A tyrosine displayed on a β-strand is the most distinctive residue of the site considered here, which lies on the carboxypeptidase regulatory-like domain-containing protein from Planctomycetaceae. Its ring offers a binder a broad aromatic surface among charged and polar neighbors. Structures and outcomes alike in this account were computed; nothing was measured in an assay.

Target sequence: MRQLSFLMLLNILLITGCSKGGSDAPALTSVSGVVMSKGKPMPGVNLEFRPEKSGAPSYATTNETGEFVLSYSDGREGAVPGSHTVKMIESFAPTSADGGDSPPPARPPGPPKEKTMKIEVKEDTTSMELSFD

Starting binder sequence: DLEDLLEANFQQMQQLQQMMQYLYYLLWRQRRRRRRKGKGKNGKGKKRKAEREQRELRELYRKLQRQYRRLQRQFQRNRRIIRRLRRQRRQAS

The predicted pose of the binder on its target:
């Protein structure tokens, strides 16, 4: 309990002094796709595509059919081309802490519902399939 | 800077999710221990201490859950605001 509060507080100061230089916006390419787990689409997954070289991240949240379209941080559609570090996190917390008098499962919970991977973004990337497995 | 807020927001959501998963594991572990040992001991002080600890963990989990939902709504709202403002600038020029 004590260390959980410190972890939240320590991240408030991680504001890098990278001020926005020149107004030349990078060229973007369209990126869309679906997030799947065990053959089923996953709605409500939050995505961050962070380029490894230069540029700002792009974000999305999967819809009811597990589909997403990236938006660059400045509001344009798409992402910079190149290698990205992709983070995926579920949009909800685990349920049933309140009134959890049901028998617990026999095993501890599995790993956190988040995943990180590296993805190459190429021109006009449609039908990208990301796996949460 | 709304763009910097998006990045911080996403990082906070990720960290909070990890903390809630750990808390959920602790709650699961504590319930499992109570069921195993509930009939073998008559120590009232030990049972009361465990019940207080479980209540404290549940309260913290609920607080984090509410905070996660607020962060998620804020993240989605900020993305919509950024897209709307960009659209308005294009229409004004």
């Amino acid at each position: 309990m004590r260390q959980l509060s410190f972890l939240m507080l320590l991240n408030i100061l991680l504001i890098t002094g990278c001020s926005k230089g020149g107004s030349d916006a990078p060229a973007l390419t369209s990126v869309s796709g679906v997030v799947m787990s065990k053959g089923k689409p996953m709605p409500g997954v939050n995505l961050e595509f962070r380029p490894e070289k230069s540029g700002a991240p792009s974000y999305a949240t999967t819809n009811e059919t597990g589909e997403f379209v990236l938006s660059y941080s400045d509001g344009r559609e798409g992402a910079v081309p190149g290698s990205h570090t992709v983070k995926m996190i579920e949009s909800f917390a685990p349920t049933s802490a309140d009134g959890g008098d049901s028998p617990p499962p026999a095993r501890p919970p599995g790993p956190p519902k988040e995943k990180t991977m590296k993805i190459e973004v190429k021109e006009d990337t449609t039908s990208m399939e990301l796996s949460f497995d | 800077d709304l763009e910097d807020l998006l990045e911080a927001n996403f990082q906070q959501m990720q960290q909070l999710q990890q903390m809630m998963q750990y808390l959920y594991y602790l709650l699961w572990r504590q319930r499992r221990r109570r069921r195993r040992k509930g009939k073998g001991k008559n120590g009232k002080g030990k049972k009361r201490k465990a019940e207080r600890e479980q209540r404290e963990l549940r309260e913290l989990y609920r607080k984090l859950q509410r905070q996660y939902r607020r962060l998620q709504r804020q993240f989605q709202r900020n993305r919509r605001i950024i897209r709307r403002l960009r659209r308005q600038r294009r229409q004004a020029s």

The tyrosine is Tyr59 of the target. Near it in the site were the target's strand residues Asn46, Leu47, Glu48, Arg50 and Ile89. The site also took in a turn carrying Asp74, Gly75 and Arg76, a loop with Phe92, and a proline-rich stretch from Pro104 to Pro112. The starting binder, a minibinder of 93 residues, met this surface with two helices. From helix 1, Leu6 and Phe10 lay against Tyr59, and Glu7 formed a salt bridge with Arg50. From helix 2, Phe75 and Arg79 also reached Tyr59, while Arg86 paired with Asp74. This design was the first baseline.

If the binder took on Gln14His, its engagement with the target would likely be preserved. In helix 1 of the baseline, Gln14 lay against the target's Ile89 and Glu114 and hydrogen-bonded to Glu114. His14 kept the hydrogen bond and the contact with Ile89. Both side chains are polar and of moderate size, which may be why the exchange was tolerated. The baseline stayed as it was.

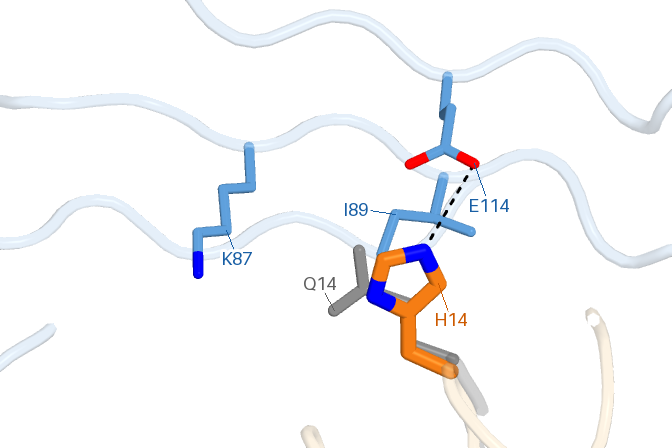
Close-up of Gln14His, with the old side chain in gray, the new one in orange and the target's Lys87, Ile89 and Glu114 in blue. Each close-up shows one of several predicted models, with close polar atoms joined by dashes; the text goes by what most predictions agree on, which may be fewer bonds.

In silico, Arg86Lys was expected to lower affinity for the target severely. Near the end of helix 2, Arg86 had formed a salt bridge with the target's Asp74 and covered Gly75 and Arg76, despite sharing a positive charge with Arg76. Lys86 kept that charge but made only a glancing contact with Asp74. Arginine's larger, flatter head group probably suited this turn better than lysine's compact amine. The edit was not carried forward.

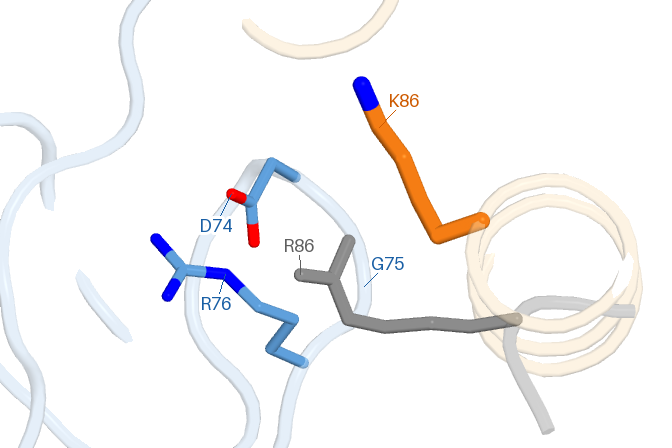
Close-up of Arg86Lys beside the target's Asp74, Gly75 and Arg76.

The binder with Phe10Tyr + Arg58Ala + Gln65Leu was predicted to bind the target far less avidly than the baseline. Phe10 had filled the strand surface, touching the target's Asn46, Leu47, Glu48, Tyr59, Lys87 and Ile89. Arg58 and Gln65, both in helix 2, had made only light contact, the first with Ala97 and the second with Ala93 and Pro94. The model gave the mutant no trustworthy placement, so its new contacts could not be read. Tyr10 would have brought a polar hydroxyl to a largely buried contact, a possible cost, but the three edits could not be separated. The starting design remained the baseline.

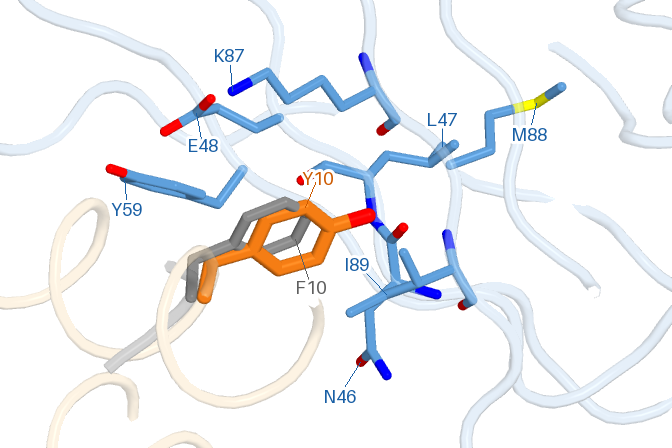
Close-up of Phe10Tyr, the mutant laid onto the earlier design's pose, with the target's Asn46, Leu47, Glu48, Tyr59, Lys87, Met88 and Ile89.

If the binder took on Gln65Met, its engagement with the target would likely be greatly enhanced. In helix 2, Gln65 had only grazed the target's Ala93 and Pro94. Met65 lay firmly against Phe92 and Pro109, and the binder shifted on the surface. Elsewhere, Gln17 gained a hydrogen bond to the backbone of Pro112 and Met20 met Pro111, while Trp28 lost its contacts with Pro105. A flexible, nonpolar side chain plausibly matched the aromatic ring and proline better than a polar amide did. This was the only edit in the mutant, and the design carrying Met65 became the new baseline.

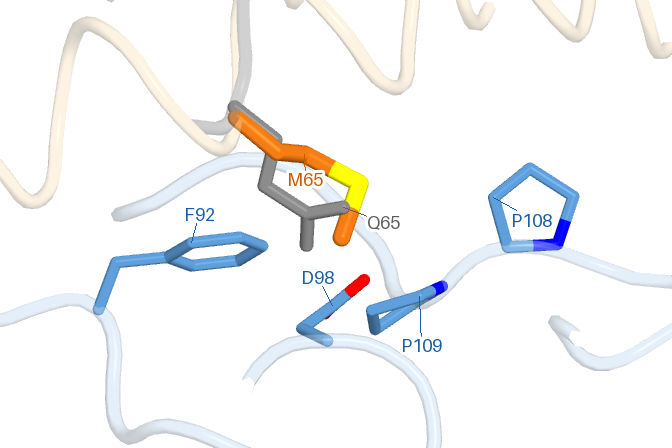
Close-up of Gln65Met, the old binder laid onto the new pose, with the target's Phe92, Asp98, Pro108 and Pro109.

In silico, Glu7Tyr + Arg31Leu + Gln76Met was expected to lower affinity for the target severely. Glu7, in helix 1, had held a salt bridge with the target's Arg50. Arg31, farther along that helix, had only brushed Ala106 and Arg107, and Gln76 in helix 2 had hydrogen-bonded to Asn46 and Thr61. No reliable arrangement emerged for the mutant. Tyr7 could not have replaced the negative charge facing Arg50, which may have contributed, though the blame could not be divided among the edits. The Met65 design was kept.

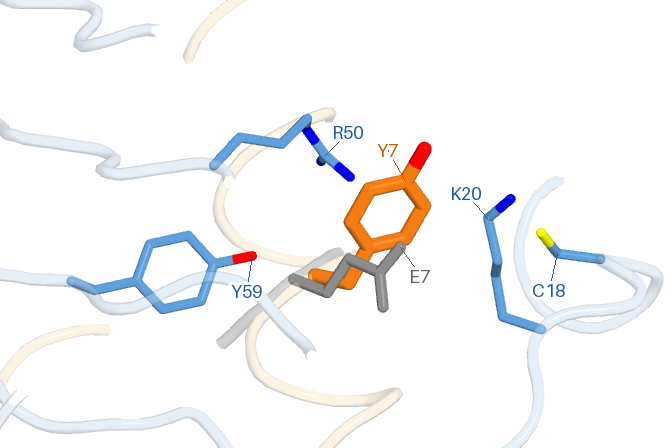
Close-up of Glu7Tyr with the target's Cys18, Lys20, Arg50 and Tyr59.

The binder with Ile82Met was predicted to bind the target far less avidly than the baseline. Ile82 sat in helix 2 against the target's Asp74, and Met82 still touched the same residue. The binder nevertheless moved: Met20 lost Pro111 and Pro112, and Gln72 lost its hydrogen bond to the backbone of Phe92. Both side chains are nonpolar, and the local contact did not explain so large a predicted loss. The edit was set aside.

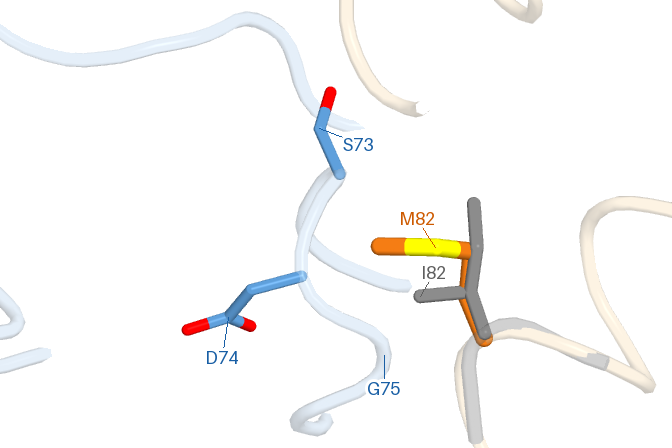
Close-up of Ile82Met, the old binder laid onto the new pose, with the target's Ser73, Asp74 and Gly75.

If the binder took on Gln17Asp, its engagement with the target would likely be severely impaired. In helix 1, Gln17 had hydrogen-bonded to the backbone of the target's Pro112 and lain against Pro112 and Glu114. The mutant had no dependable pose, so the fate of these contacts was unknown. Asp17 would have placed a negative charge near the negative Glu114, and repulsion between them is a likely contributor. Gln17 stayed in the baseline.

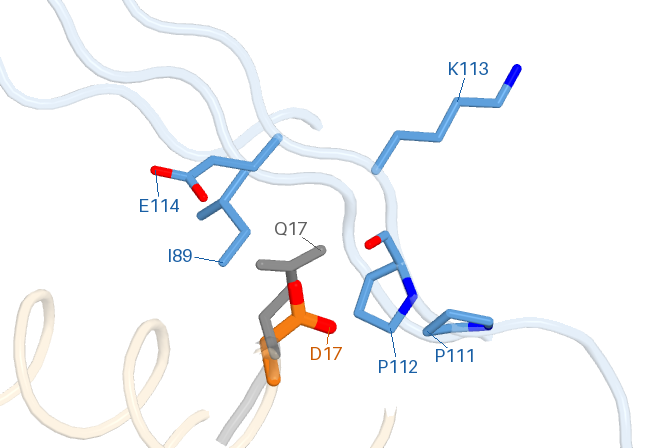
Close-up of Gln17Asp, the mutant laid onto the earlier design's pose, with the target's Ile89, Pro111, Pro112, Lys113 and Glu114.

In silico, Gln14Asn + Arg62Lys + Gln76Ile was expected to lower affinity for the target severely. Asn14 kept the contact with the target's Ile89 but lost the one with Lys87. In helix 2, Arg62 had touched Pro104 and hydrogen-bonded to the backbone of Pro105, whereas Lys62 held nothing steadily. Ile76 only skimmed Thr61, where Gln76 had hydrogen-bonded to both Asn46 and Thr61. Ile76 cannot form side-chain hydrogen bonds, which may have mattered, but the shares of the three edits remained unknown. None was adopted.

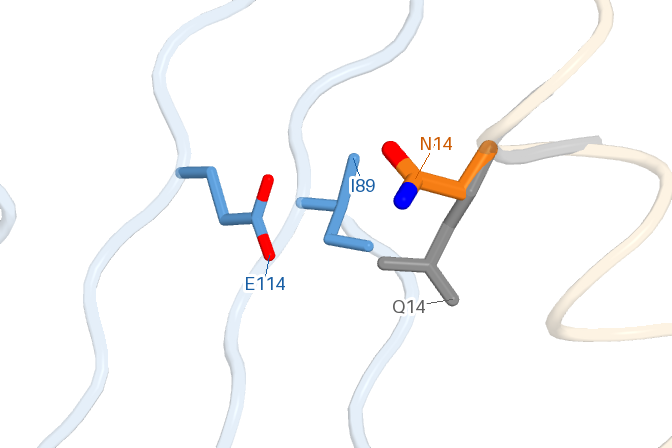
Close-up of Gln14Asn, the old binder laid onto the new pose, with the target's Ile89 and Glu114.

The binder with Leu6Met + Gln67Thr + Gln76Asp was predicted to bind the target far less avidly than the baseline. Leu6, near the start of helix 1, had rested on the target's Tyr59. Gln67 had made marginal contact with Met8, and Gln76 had bonded to Asn46 and Thr61. The mutant could not be placed with confidence, so its contacts offered no explanation, and no single edit could be held responsible. The baseline was unchanged.

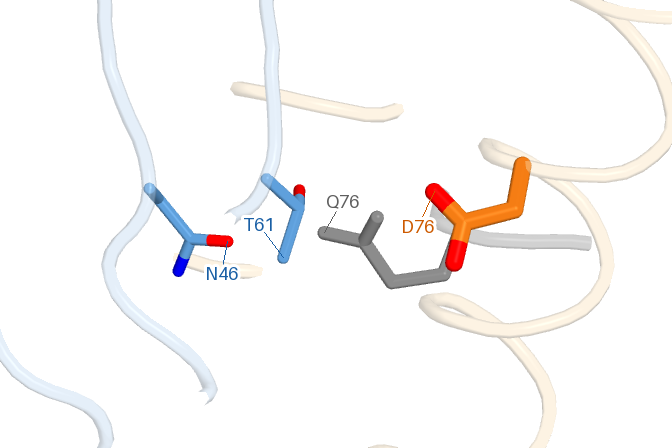
Close-up of Gln76Asp with the target's Asn46 and Thr61.

If the binder took on Met20Ile + Tyr24Leu + Lys63Met, its engagement with the target would likely be severely impaired. In helix 1, Met20 had spanned the target's Phe92, Pro111 and Pro112, but Ile20 kept only Phe92. Tyr24 had covered Gly110 and Pro111, while Leu24 met Pro109 instead. Position 63, in helix 2, had no steady contact before or after. The loss of tyrosine's aromatic face beside the prolines may have hurt, but the edits came together and the whole pose shifted. The Met65 design continued as the baseline.

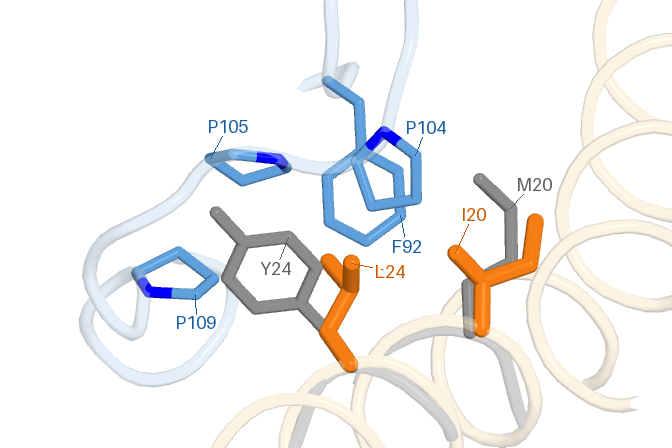
Close-up of Tyr24Leu and Met20Ile, the old binder laid onto the new pose, with the target's Phe92, Pro104, Pro105 and Pro109.

In silico, Tyr24Ile + Arg58Trp + Arg79Asp was expected to lower affinity for the target severely. The mutant adopted a different pose. Ile24 touched the target's Phe92, Pro105, Pro108 and Pro109, and Trp58 lay on Ser102, Pro103 and Pro104. Arg79, in helix 2, had covered Tyr59 and Ala60 and hydrogen-bonded to the backbone of Tyr59, but Asp79 met Val69 instead. Asp79 is shorter and oppositely charged, so it may have been a poor substitute. With three edits and a new pose, that remained a guess, and the baseline stood.

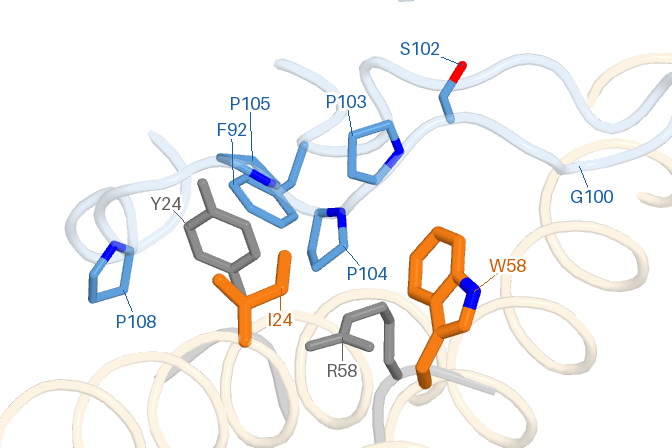
Close-up of Tyr24Ile and Arg58Trp, the old binder laid onto the new pose, with the target's Phe92, Gly100, Ser102, Pro103, Pro104, Pro105 and Pro108.

The binder with Glu7Ile was predicted to bind the target less avidly than the baseline. This single edit removed the salt bridge between Glu7 and the target's Arg50. Ile7 found nonpolar contact with Pro57 and Tyr59 instead. That contact evidently did not make up for the lost charge pairing, which is the simplest inference. Glu7 was retained.

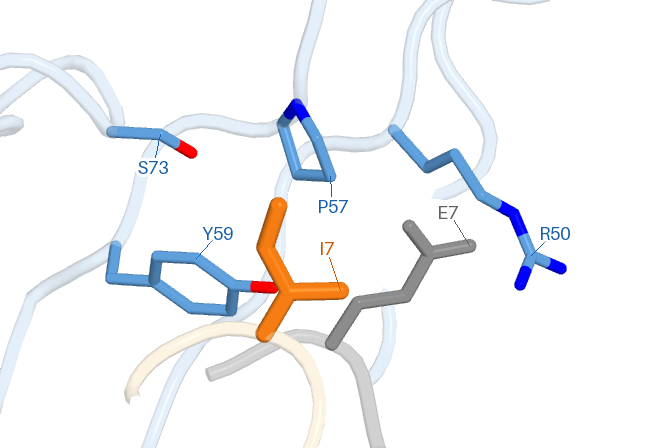
Close-up of Glu7Ile with the target's Arg50, Pro57, Tyr59 and Ser73.

If the binder took on Arg86Lys, its engagement with the target would likely be severely impaired. The edit had already been examined in the starting design; here it was made in the design carrying Met65. Arg86 again paired with the target's Asp74 and covered Gly75 and Arg76. This time the mutant had no reliable pose. The result again suggested that positive charge alone was not enough at this position, and Arg86 stayed.

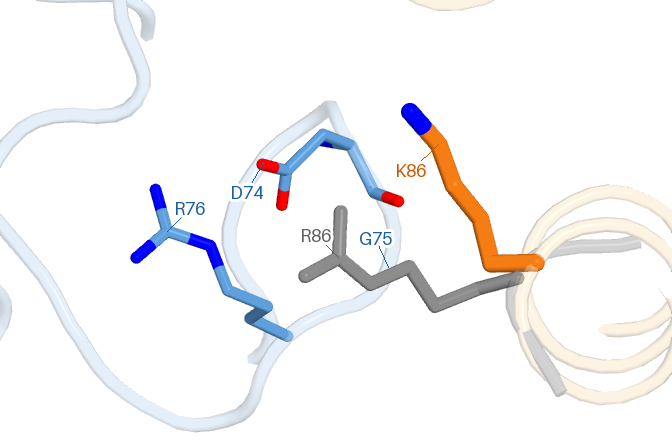
Close-up of Arg86Lys, the mutant laid onto the earlier design's pose, with the target's Asp74, Gly75 and Arg76.

In silico, Gln14Arg + Tyr68Phe + Arg69Gln was not expected to alter affinity for the target. Arg14 still lay against the target's Lys87 and Ile89, despite sharing a positive charge with Lys87. In helix 2, Phe68 kept the contacts with Ile89, Phe92 and Pro112 but lost Tyr68's hydrogen bond to the backbone of Glu90. Gln69 gave up Arg69's salt bridge with Asp98 and kept Phe92. Retained contact with Phe92 may have cushioned these losses. Gln76 also lost its hydrogen bonds to Asn46 and Thr61, so those bonds did not appear indispensable. The baseline was left alone.

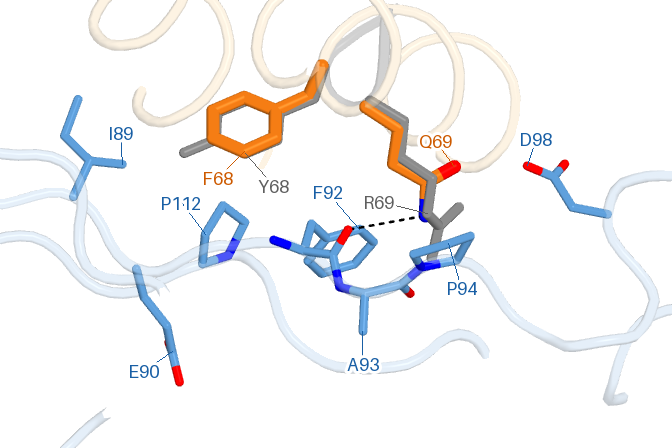
Close-up of Arg69Gln and Tyr68Phe with the target's Ile89, Glu90, Phe92, Ala93, Pro94, Asp98 and Pro112.

The binder with Gln21Arg + Tyr24Lys + Leu60Val was predicted to bind the target far less avidly than the baseline. Gln21 and Tyr24, in helix 1, had lain along the target's proline-rich loop, with Gln21 on Pro111 and Tyr24 on Gly110 and Pro111. Leu60, in helix 2, had touched Leu4. No trustworthy pose was obtained. Lys24 would have swapped an aromatic ring for a charged chain beside prolines, a plausible handicap, but its effect was not isolated. All three original residues stayed.

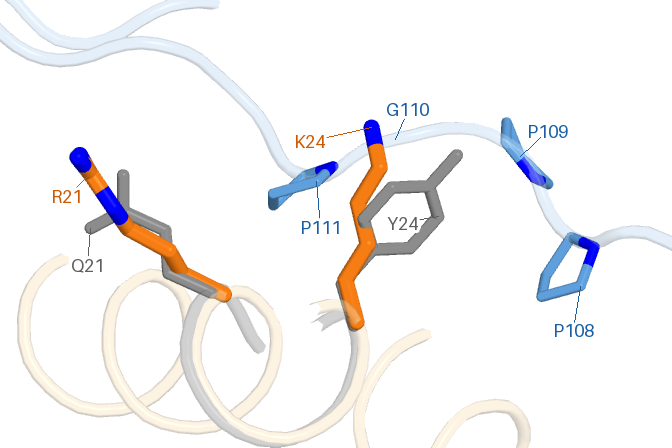
Close-up of Tyr24Lys and Gln21Arg, the mutant laid onto the earlier design's pose, with the target's Pro108, Pro109, Gly110 and Pro111.

If the binder took on Gln67Ala + Arg79Gln + Arg86Tyr, its engagement with the target would likely be severely impaired. Gln79 only grazed the target's Tyr59, Ala60 and Thr61, where Arg79 had held the first two firmly. Tyr86 still covered Gly75 and Arg76 but could not form the salt bridge with Asp74. Ala67 lost what had been a faint contact with Met8. The missing charge at position 86 offered a reasonable partial explanation, though the edits were joined and the pose moved. The Met65 design remained in place.

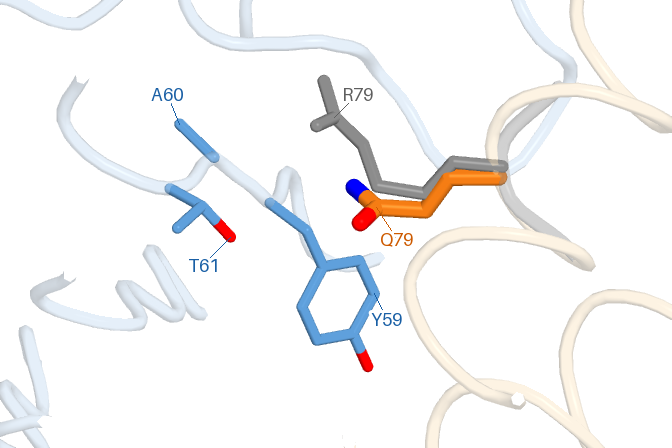
Close-up of Arg79Gln, the old binder laid onto the new pose, with the target's Tyr59, Ala60 and Thr61.

In silico, Leu6Val + Lys63Arg + Ile82Asn was expected to lower affinity for the target severely. Val6 made only slight contact with the target's Tyr59 and Ser73, where Leu6 had covered Tyr59. Asn82 still touched Asp74 and added a hydrogen bond to the backbone of Ser73. Position 63 again had no steady contact. Valine's smaller side chain may have left Tyr59 less well covered, but the edits could not be told apart. The baseline did not change.

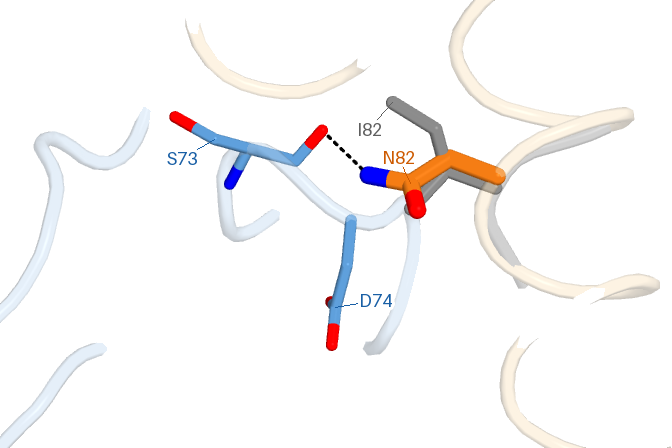
Close-up of Ile82Asn, the old binder laid onto the new pose, with the target's Ser73 and Asp74.

The binder with Trp28Glu + Asn42Ala + Arg79Ile was predicted to bind the target more avidly than the baseline. Trp28, in helix 1, had held no steady contact in the Met65 design, whereas Glu28 formed a salt bridge with the target's Arg107. Ile79 kept the contact with Tyr59 and Ala60 but gave up Arg79's hydrogen bond to the backbone of Tyr59. Position 42, in the loop between the helices, touched nothing before or after. The new pairing of opposite charges may have helped, but the gain belonged to the three edits together. All three joined Met65 in the new baseline.

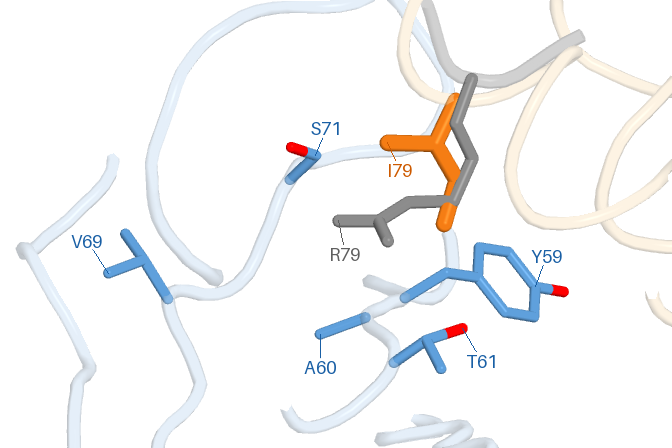
Close-up of Arg79Ile with the target's Tyr59, Ala60, Thr61, Val69 and Ser71.

If the binder took on Gln17Arg, its engagement with the target would likely be preserved. Arg17 kept the hydrogen bond to the backbone of the target's Pro112 and the contacts with Pro112 and Glu114, and it added a salt bridge with Glu114. Its positive charge suited that neighbor, as the negative Asp17 probably had not, yet the extra pairing brought no predicted gain. The baseline kept Gln17.

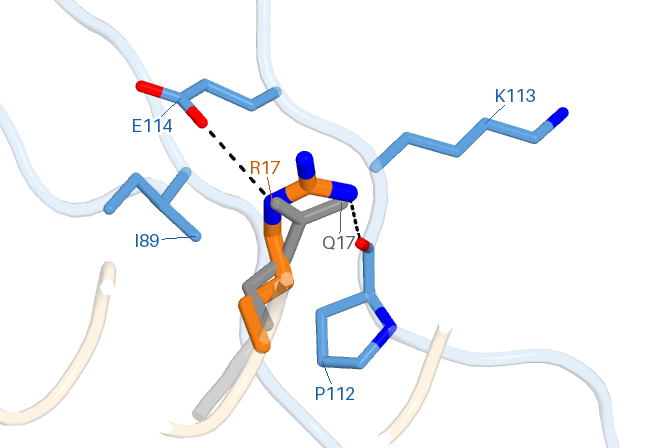
Close-up of Gln17Arg with the target's Ile89, Pro112, Lys113 and Glu114.

The best design overall was therefore the one carrying Gln65Met + Trp28Glu + Asn42Ala + Arg79Ile. It was predicted to bind far more strongly than the starting design, and its modelled interface was confident.

Final binder sequence: DLEDLLEANFQQMQQLQQMMQYLYYLLERQRRRRRRKGKGKAGKGKKRKAEREQRELRELYRKLMRQYRRLQRQFQRNIRIIRRLRRQRRQAS

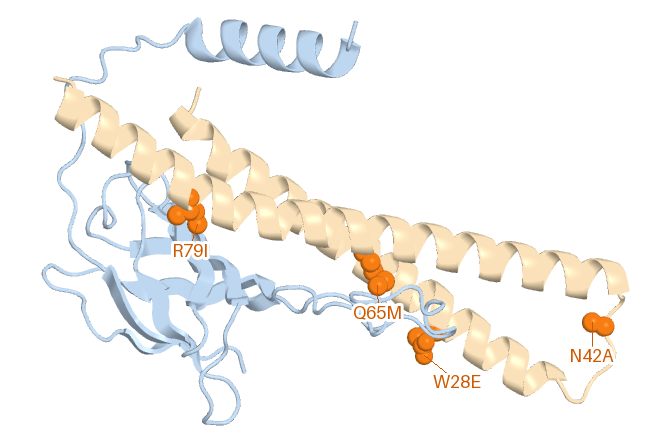
The whole final complex, with the target in pale blue, the binder in pale orange and the side chains that differ from the start as orange spheres.

What this target wants from a binder, according to these predictions, is nonpolar cover over its exposed rings and prolines, framed by well-matched charges. The clearest lesson came from position 65 in helix 2, where methionine against the target's Phe92 and Pro109 brought a large predicted gain by itself. Around Tyr59, the final model used Leu6, Phe10, Phe75 and Ile79. Edits at positions 6 and 10 appeared only in losing combinations, so keeping Leu6 and Phe10 is a cautious preference. Ile79 belonged to a winning combination, while Gln79 and Asp79 belonged to losing ones; a nonpolar residue there is favored but not proven.

The charged positions were more specific. The predictions favor glutamate at position 7, facing the target's Arg50, since isoleucine alone was worse. They favor arginine at position 86, facing Asp74, since lysine alone failed in two backgrounds. Glu28 opposite Arg107 is promising, but its benefit was never separated from that of its companions. At position 17, near Glu114, glutamine and arginine were predicted to serve equally well, and aspartate is best avoided.

Along the proline-rich loop, Met20 and Tyr24 are sensible to keep, although their replacements were tested only in company. Position 14 looked more forgiving: histidine alone was tolerated, as was arginine within a combination. Position 82 calls for caution, because even the mild change from isoleucine to methionine carried a large predicted penalty that the contacts did not explain. Above all, the predictions warn against placing negative charge beside Glu114, giving up the pairings with Arg50 and Asp74, or assuming that a similar side chain will do the same job.